Client: The target is the plasmid stabilization protein from Planctomycetota, and the binder is a nanobody, numbered sequentially along the chain shown.
Target sequence: MIRIHPGAHAESAEAHLHYLAENAETAERFLNAVIDGYATAAASPLRWPQDEDGFRRYKLPDFPYLIFYEVLPDGIHVFAVAHGARKPGYWHDRAGL
Starting nanobody sequence: QVQLVESGGGLVQAGGSLRLSCAVSGRIFSDYNMGWFRQAPGKEREFVAGIAPSGGTTYVADSAKGRFTISRDNAKNSVYLQMDSLKPEDTALYYCAAIKLRYSYGDQEIRLTMYWGQGTQVTVSS

Computed backbone of the complex, before any changes:
Amino acid sequence: MIRIHPGAHAESAEAHLHYLAENAETAERFLNAVIDGYATAAASPLRWPQDEDGFRRYKLPDFPYLIFYEVLPDGIHVFAVAHGARKPGYWHDRAGL
Amino acid sequence: QVQLVESGGGLVQAGGSLRLSCAVSGRIFSDYNMGWFRQAPGKEREFVAGIAPSGGTTYVADSAKGRFTISRDNAKNSVYLQMDSLKPEDTALYYCAAIKLRYSYGDQEIRLTMYWGQGTQVTVSS
């Protein structure tokens, strides 16, 4: 099971708008990369690097975005779809501290 | 259901300005990315400008950068496109769009839904 925090979903929507200003084909590829990234992280949730804070991250192929998530007994909870240049941990409030 | 009505198009001389407006109906206007697209005769519809729900972040296609400014007024459910330094190449039918992304847990898919207005004609004479 994959849970998506509203903030992570909003970040995907804004990134899509950013890529749409470049071209529609790249914007579509970005959305496909996000959904494929969710599935990849959920399929092997312990495989991807873990932060000092205990959260895991998965870097999207071909895009400068990371999926930040925690592992659940039955899946993952995604908290952010973050551009790699953003301040580390800006989304921590979404996880309830 | 989202309905969009554009206005403000017309005939203008090259170098002139127009301001397009888009009145949006629906309960969740503040949650949508909003955009302007255009379609010239014989061409595909292309992105012009977009604005995130907060209204603080805007995105403008290269062909319009520095000349066009998108804004939104969530209290009035309205989106605007200020077009300055207009060129004959800007002649097109301009569409307002509401852009919704939805994650479908059942299908594990991100789905894009576009709601379109009827368009308003902009004609720039040389």
């Amino acid at each position: 099971m994959i849970r998506i925090h509203p903030g992570a979903h909003a970040e995907s929507a804004e990134a899509h708008l950013h890529y749409l200003a470049e071209n529609a084909e790249t914007a579509e590829r970005f959305l496909n990369a996000v959904i494929d990234g969710y599935a990849t992280a959920a399929a092997s949730p312990l495989r991807w690097p873990q932060d000092e804070d205990g959260f895991r991250r998965y870097k999207l192929p071909d895009f400068p975005y990371l999926i930040f998530y925690e592992v659940l007994p039955d899946g993952i909870h995604v908290f952010a779809v973050a551009h790699g240049a953003r301040k580390p941990g800006y989304w921590h409030d979404r996880a309830g501290l | 259901q989202v309905q969009l009505v554009e206005s403000g198009g017309g005939l203008v001389q090259a170098g002139g300005s127009l301001r397009l407006s888009c009145a949006v109906s629906g309960r969740i206007f503040s949650d949508y990315n909003m955009g302007w697209f255009r379609q010239a005769p014989g061409k595909e519809r292309e992105f012009v400008a977009g604005i995130a729900p907060s209204g603080g972040t805007t995105y403008v296609a290269d062909s319009a950068k520095g000349r066009f400014t998108i804004s939104r007024d969530n209290a009035k459910n309205s989106v605007y496109l200020q077009m300055d330094s207009l060129k004959p190449e800007d002649t097109a039918l301009y569409y307002c769009a509401a852009i919704k992304l939805r994650y479908s847990y059942g299908d594990q898919e991100i789905r894009l839904t576009m709601y379109w207005g009827q368009g308003t004609q902009v004609t720039v004479s040389s």

Consultant: The structures and effects discussed here are all likely, but unverified, predictions from a structural model.

Client: What happens when the first mutant combines G50R in CDR2 with Y103F in CDR3?

Consultant: In the starting design, Gly50 only grazes the target's Leu17, while Tyr103 lies against the target's Ile4, Ile35 and Tyr38. The predicted effect is strongly negative, so the start remains the best design so far. The model no longer settles on a reliable placement for the nanobody. A bulky, charged Arg50 beside Leu17 may be part of the reason, but the two replacements cannot be separated.

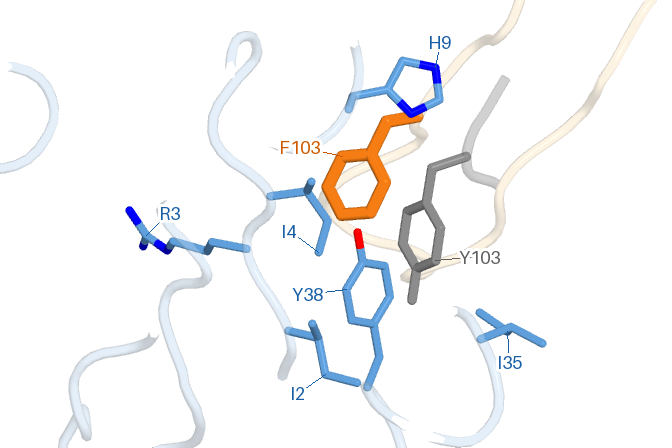
Close-up of Y103F laid onto the earlier design's pose, with the old side chain in gray, the new one in orange and target residues Ile4, Ile35 and Tyr38 among those in blue. Throughout, dashed lines are the polar contacts of just the one model drawn; some don't hold up in repeat predictions, and the text doesn't count them.

Client: And Y59L in CDR2 together with Y105S in CDR3?

Consultant: Tyr59 hydrogen-bonds to the target's Glu14 and also covers Leu17 and His18. Tyr105 rests on Ile2 and hydrogen-bonds to the backbone of Ile4. This mutant is heavily disfavored by the calculation and is not carried forward. Again no dependable pose emerges. Leu59 cannot hydrogen-bond to Glu14 through its side chain, and Ser105 is much smaller than tyrosine; either could contribute.

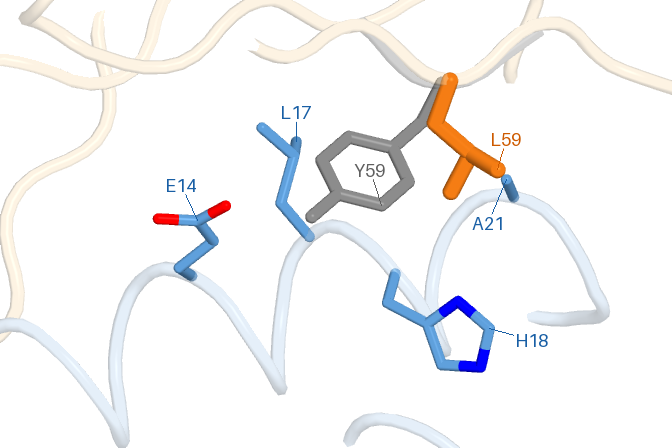
Close-up of Y59L laid onto the earlier design's pose, with target residues Glu14, Leu17, His18 and Ala21.

Client: The next mutant carries N33D in CDR1 and L112P in CDR3. What do those residues do beforehand?

Consultant: Asn33 hydrogen-bonds to the backbone of the target's Ala13 and touches Leu17; Leu112 leans on His16. With both replaced, computed binding goes down sharply, and the best design so far stays as it is. The binding mode becomes uncertain. Asp33 brings a negative charge close to the target's Glu14, which is probably unwelcome, though Pro112 may matter as much.

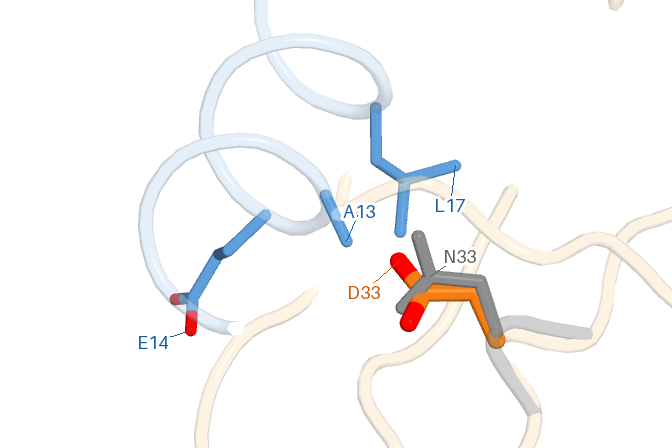
Close-up of N33D laid onto the earlier design's pose, with target residues Ala13, Glu14 and Leu17.

Client: What if charge enters CDR3 twice, through Y103D and L112R?

Consultant: Tyr103 sits on Ile4, Ile35 and Tyr38 of the target, and Leu112 on His16. The mutant is predicted to weaken binding by a large margin, so it is dropped. The model cannot place it with confidence. An acidic side chain suits the greasy surroundings of position 103 poorly, which is a plausible part of the loss.

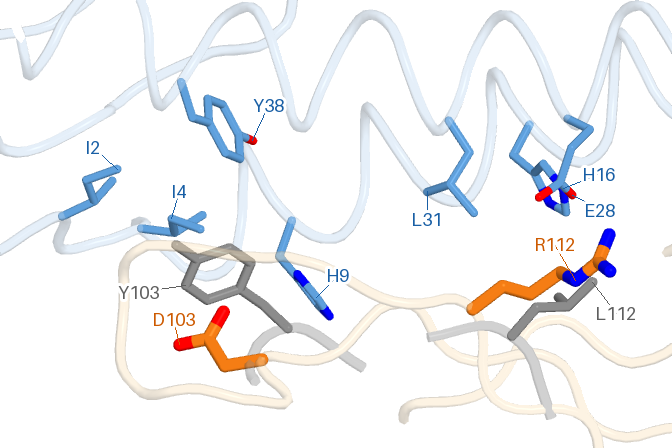
Close-up of Y103D and L112R, with target residues including Ile4, His16, Glu28 and Tyr38.

Client: Now T57R in CDR2 with Y105E in CDR3. Both old residues make hydrogen bonds, don't they?

Consultant: Yes: Thr57 bonds to the target's Glu14 and packs against it, and Tyr105 bonds to the backbone of Ile4 while covering Ile2. Even so, the predicted effect is positive, and this mutant becomes the best design so far. Arg57 still lies along Glu14, while Glu105 makes only light contact with Ile2, Arg3 and Ile4. Opposite charges, Arg57 near Glu14 and Glu105 near Arg3, may account for the gain.

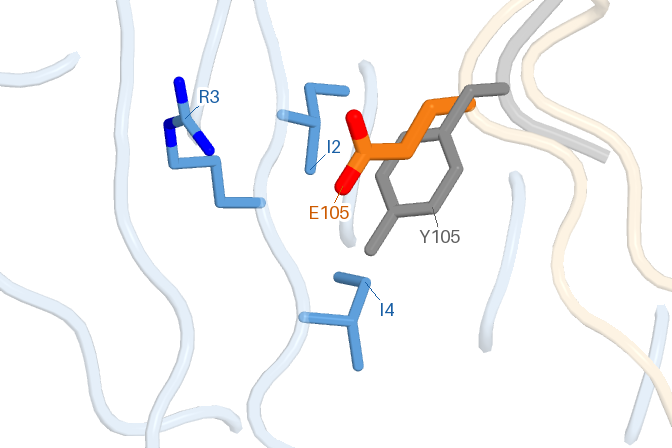
Close-up of Y105E, with target residues Ile2, Arg3 and Ile4.

Client: From there, L101A and Y103M, both in CDR3?

Consultant: Leu101 packs against the target's Ala13, His16 and Leu31, and its backbone hydrogen-bonds to His9. Tyr103 covers Ile4, Ile35 and Tyr38. Computed binding falls a long way, and the mutant is set aside. Ala101 merely brushes His9 and Ala10, and Met103 has slight contact with Ile2, Ile4 and His9. New packing by the binder's Phe37 on Leu20 and Leu112 on Leu31 does not compensate. Lost side-chain bulk at 101 probably contributes.

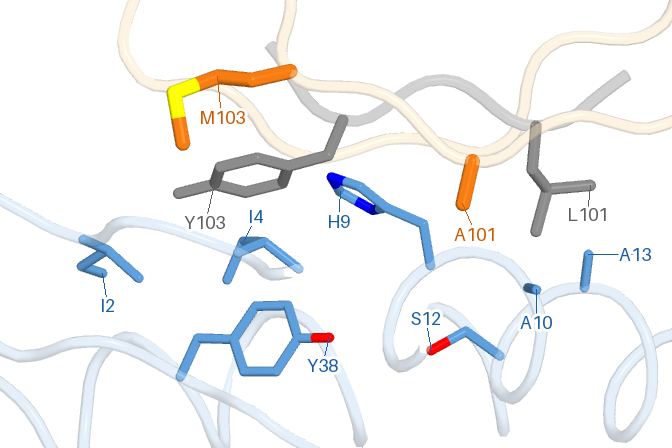
Close-up of L101A and Y103M, with target residues including Ile4, His9, Ala13 and Tyr38.

Client: How does the best design so far respond to Y59V and Y103K?

Consultant: Tyr59 serves Glu14, Leu17 and His18 on the target, with a hydrogen bond to Glu14; Tyr103 serves Ile4, Ile35 and Tyr38. The pair is strongly disfavored by the calculation, so neither replacement is kept. No trustworthy pose remains. Val59 is smaller and has no polar group to offer Glu14, and Lys103 puts a charge among greasy residues; both are likely drawbacks.

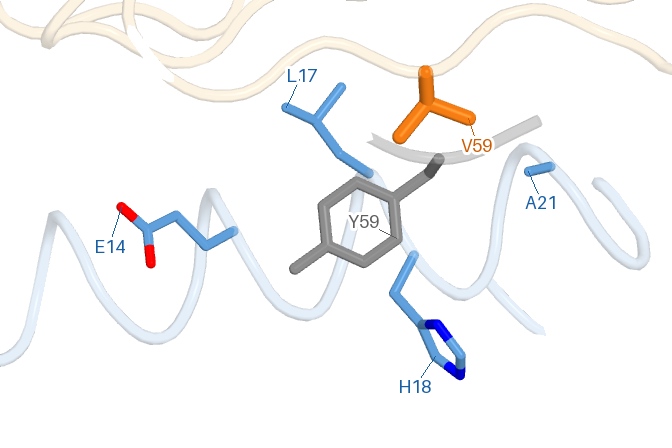
Close-up of Y59V, with target residues Glu14, Leu17, His18 and Ala21.

Client: What about G55T in CDR2 with L112A in CDR3?

Consultant: Gly55 has no lasting contact with the target, and Leu112 packs on His16. This mutant is predicted to strengthen binding and becomes the best design so far. Thr55 now hydrogen-bonds to Glu14 and packs on it, whereas Ala112 only skims His16 and Leu31. Elsewhere, Leu101 gains Ser12, and Ile110 gains Leu31 and Tyr38. The new polar contact with Glu14 is a reasonable explanation, though L112A may also help.

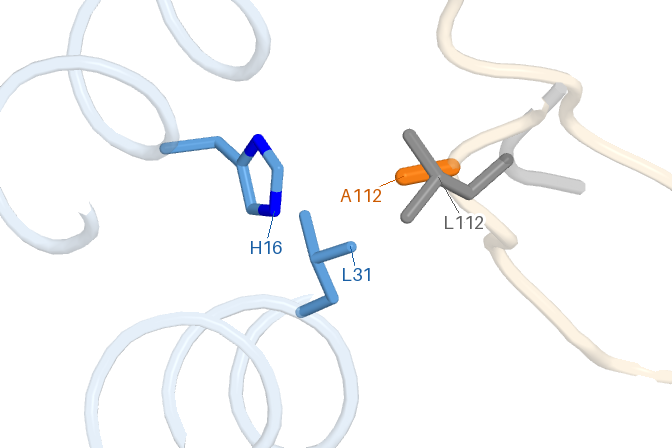
Close-up of L112A, with target residues His16 and Leu31.

Client: Next come two CDR3 replacements, Y103W and I110L. Both keep a large or greasy side chain.

Consultant: Tyr103 packs on the target's Ile4, Ile35 and Tyr38; Ile110 on Leu31, Val34, Ile35 and Tyr38. The calculation sees essentially no change, so the best design so far is retained. Trp103 keeps all its predecessor's contacts and adds Ile2, while Leu110 keeps just Leu31 and Val34. Leu101 trades His16 for His9. Similar greasy character at both positions fits the flat result.

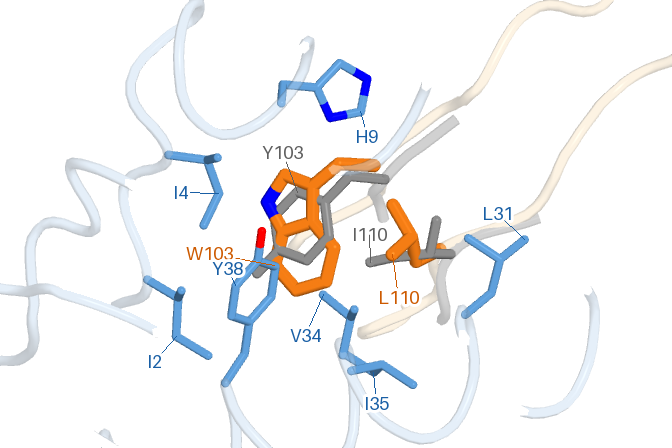
Close-up of Y103W and I110L, with target residues including Ile2, Leu31, Val34, Ile35 and Tyr38.

Client: And G50T in CDR2 with Q108V in CDR3?

Consultant: Both start as marginal residues: Gly50 grazes Leu17 and Gln108 grazes Ile35. Yet the predicted effect is strongly negative, and the mutant goes no further. The model loses its confident placement altogether. Such slight contacts do not explain so large a drop.

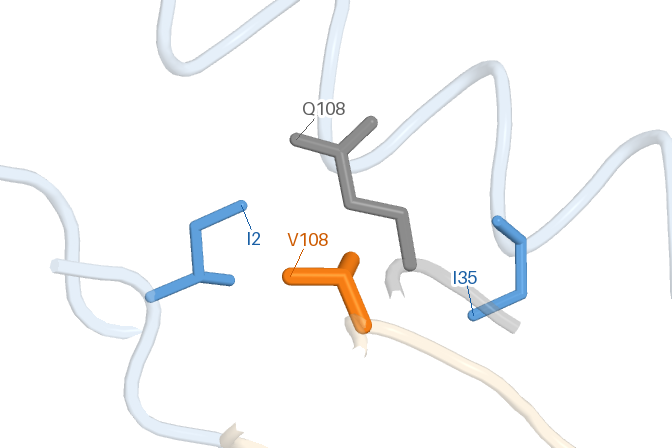
Close-up of Q108V, with target residues Ile2 and Ile35.

Client: Suppose Arg57 is exchanged through R57Y, alongside I99R in CDR3.

Consultant: Arg57 now forms a salt bridge with the target's Glu14, and Ile99 lightly touches His16, Leu17 and Leu20. Computed binding goes down, so Arg57 and Ile99 stay. Tyr57 reaches Glu14, Leu17 and His18, with a hydrogen bond to His18, and Arg99 forms a salt bridge with Glu28. But the pose shifts: Phe47 leaves Leu17, and both Ala52 and Thr55 leave Glu14. Losing the charge pairing at Glu14 may outweigh the new contacts.

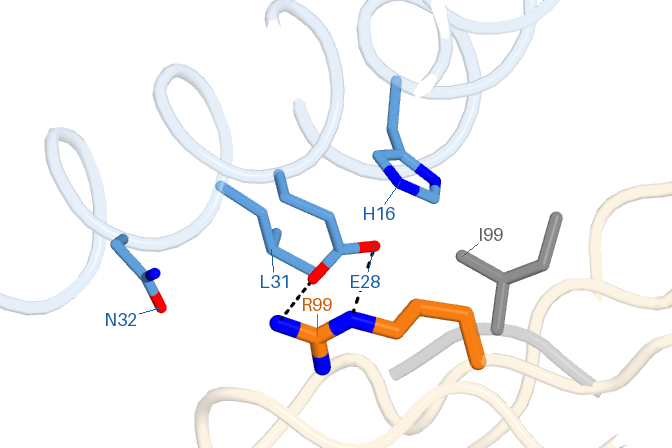
Close-up of I99R with the old binder laid onto the new pose, and target residues His16, Glu28, Leu31 and Asn32.

Client: Would greasier CDR3 residues matter, as in E105L with E109Y?

Consultant: Glu105 has faint contact with the target's Met1 and Ile2, and Glu109 with Ile35. The predicted effect is close to neutral, leaving the best design so far in place. Leu105 packs on Ile2 and Ile4, but Tyr109 still barely meets Ile35. Meanwhile Leu101 loses its backbone hydrogen bond to His9, and Tyr103 swaps Ile4 and Ile35 for His9. Gains and losses seem to balance.

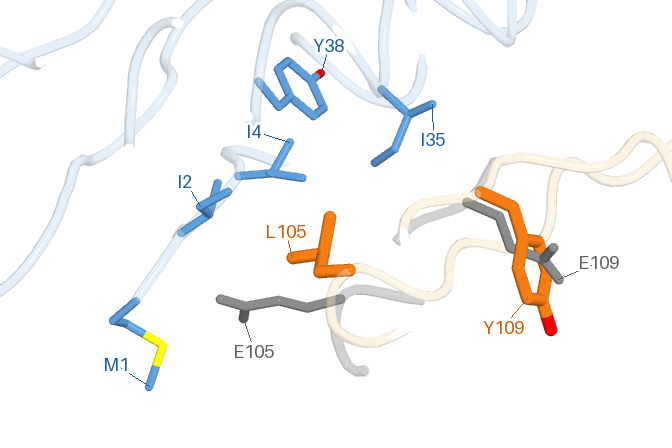
Close-up of E105L and E109Y, with target residues Met1, Ile2, Ile4, Ile35 and Tyr38.

Client: I51L in CDR2 and I99V in CDR3 look like gentle replacements. What do they do?

Consultant: Ile51 just touches Leu17, and Ile99 just touches His16, Leu17 and Leu20. The mutant is nevertheless predicted to weaken binding greatly, and it is discarded. Leu51 behaves like its predecessor, Val99 has no steady contact, the backbone bond from Leu101 to His9 disappears, and Tyr103 exchanges Ile35 for Ile2. These changes only partly account for a drop of this size.

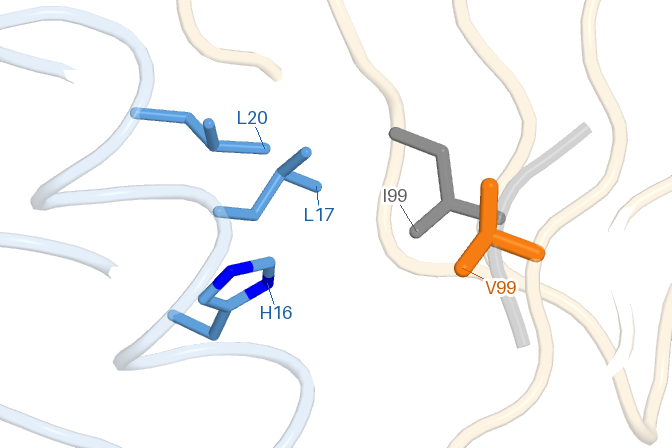
Close-up of I99V, with target residues His16, Leu17 and Leu20.

Client: Then Y59N in CDR2 plus L101Q in CDR3?

Consultant: Tyr59 bonds to Glu14 and covers Leu17 and His18. Leu101 packs on Ser12, Ala13, His16 and Leu31, with its backbone bonded to His9. The pair is very unfavorable in the calculation, so both old residues remain. Asn59 only skims Leu17, His18 and Ala21. Gln101 gains a hydrogen bond to His16 but gives up the one to His9. Asn59's smaller size, with less cover for the target, is a likely factor.

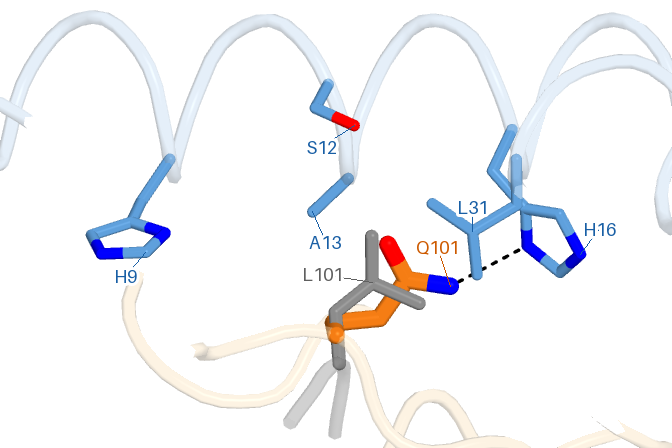
Close-up of L101Q, with target residues His9, Ser12, Ala13, His16 and Leu31.

Client: I110L returns, this time with M114Y, also in CDR3.

Consultant: Ile110 packs on the target's Leu31, Val34, Ile35 and Tyr38, while Met114 has no steady contact. Computed binding goes up, giving a new best design so far. Leu110 keeps Leu31, Val34 and Ile35, and Tyr114 lightly meets His16 and Leu20. Leu101 again moves from His16 to His9. Leu110 preserves the greasy contact, but the contacts do not clearly show where the improvement comes from.

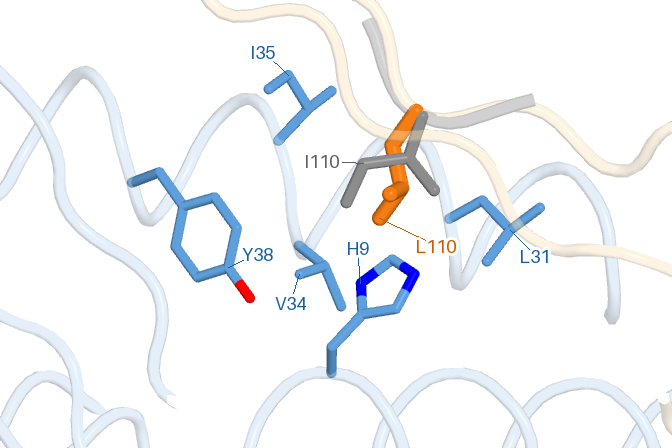
Close-up of I110L, with target residues His9, Leu31, Val34, Ile35 and Tyr38.

Client: On that background, Y59S and Y103N?

Consultant: Tyr59 still holds Glu14, Leu17 and His18, and Tyr103 still covers Ile4, Ile35 and Tyr38. The double replacement is predicted to weaken binding and is not adopted. Ser59 packs only on Leu17, and Asn103 makes just passing contact with Ile4, His9, Ile35 and Tyr38. Glu105 also loses its packing on Met1 and its hydrogen bond to the backbone of Ile2. Two smaller side chains probably cover the target less well.

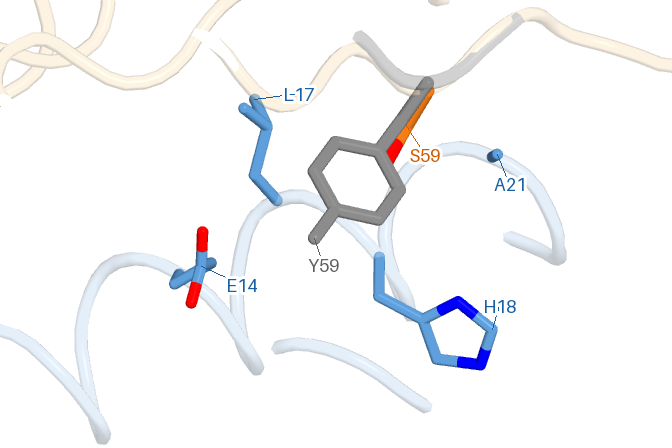
Close-up of Y59S, with target residues Glu14, Leu17, His18 and Ala21.

Client: What about L101T with Y103D?

Consultant: Leu101 packs on the target's His9, Ser12, Ala13 and Leu31, and its backbone bonds to His9; Tyr103 keeps its place on Ile4, Ile35 and Tyr38. The predicted effect is negative, so the best design so far is unchanged. Thr101 packs on Ala13 and His16, Asp103 finds no steady partner, and Glu105 loses its hold on Met1 and Ile2. Asp103's charge is a poor match for a greasy patch, a likely part of the decline.

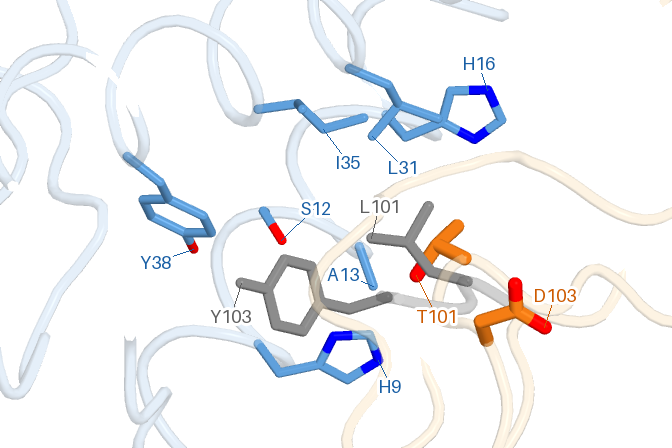
Close-up of L101T and Y103D, with target residues including His9, Ala13, Leu31, Ile35 and Tyr38.

Client: And Y59G with Y114K?

Consultant: Tyr59 has its usual contacts with Glu14, Leu17 and His18; Tyr114 only brushes His16 and Leu20. The calculation disfavors this mutant, and it is not kept. Gly59 barely reaches Leu17 and Ala21. Lys114 gains a salt bridge with Glu28, but the pose shifts, and Leu101 loses His9 entirely. Glycine has no side chain to replace what tyrosine covers, which probably hurts.

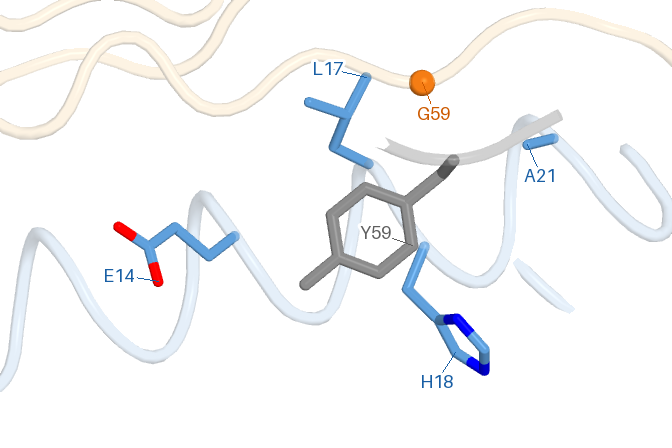
Close-up of Y59G, with target residues Glu14, Leu17, His18 and Ala21.

Client: Which design stands at the end?

Consultant: The overall best is the mutant that added I110L and M114Y, on top of T57R, Y105E, G55T and L112A. Its predicted binding is far better than the start's.
Final nanobody sequence: QVQLVESGGGLVQAGGSLRLSCAVSGRIFSDYNMGWFRQAPGKEREFVAGIAPSTGRTYVADSAKGRFTISRDNAKNSVYLQMDSLKPEDTALYYCAAIKLRYSEGDQELRATYYWGQGTQVTVSS

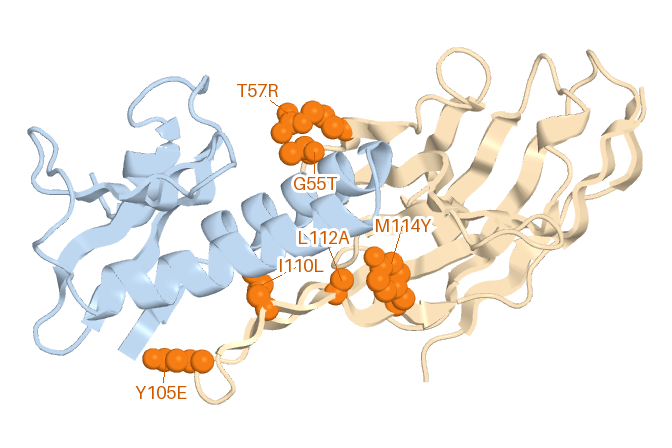
The whole final complex, with the target in pale blue, the binder in pale orange and the side chains that differ from the start as orange spheres.

Client: What, then, does this target want from a binder?

Consultant: The predictions favor three linked areas, with the caution that every mutant carries two replacements, so no single effect is isolated.

Around the target's Glu14, they favor polar or positively charged CDR2 side chains: Thr55, Arg57 and Tyr59. Tyr59 also covers Leu17 and His18, and every mutant replacing it, with Leu, Val, Asn, Ser or Gly, scores worse. Asn33 and Phe47 complete this side, on Ala13 and on Leu17, Leu20 and Ala21.

Along the helices, CDR3 needs greasy side chains. Leu101 sits by His9, Ala13 and Leu31; mutants with Ala, Gln or Thr there all lose. Leu110 suits Leu31, Val34 and Ile35. At 103, by Ile4, Ile35 and Tyr38, a large aromatic looks best: Tyr is kept and Trp is about neutral, while mutants with Asp, Lys, Asn or Met fall. Phe falls too, but alongside G50R, so its own effect is unclear.

At the strand edge, Glu105 packs on Met1 and Ile2 and bonds to the backbone of Ile2. Leu is roughly neutral there, so the acid is not clearly essential.

What to avoid, on these predictions, is charge or small polar groups at 103, shrinking Tyr59 or Leu101, and casual changes at Gly50 or Ile99, whose mutants all decline despite slight contacts. New salt bridges to Glu28 also come with losses, both times with a shifted pose.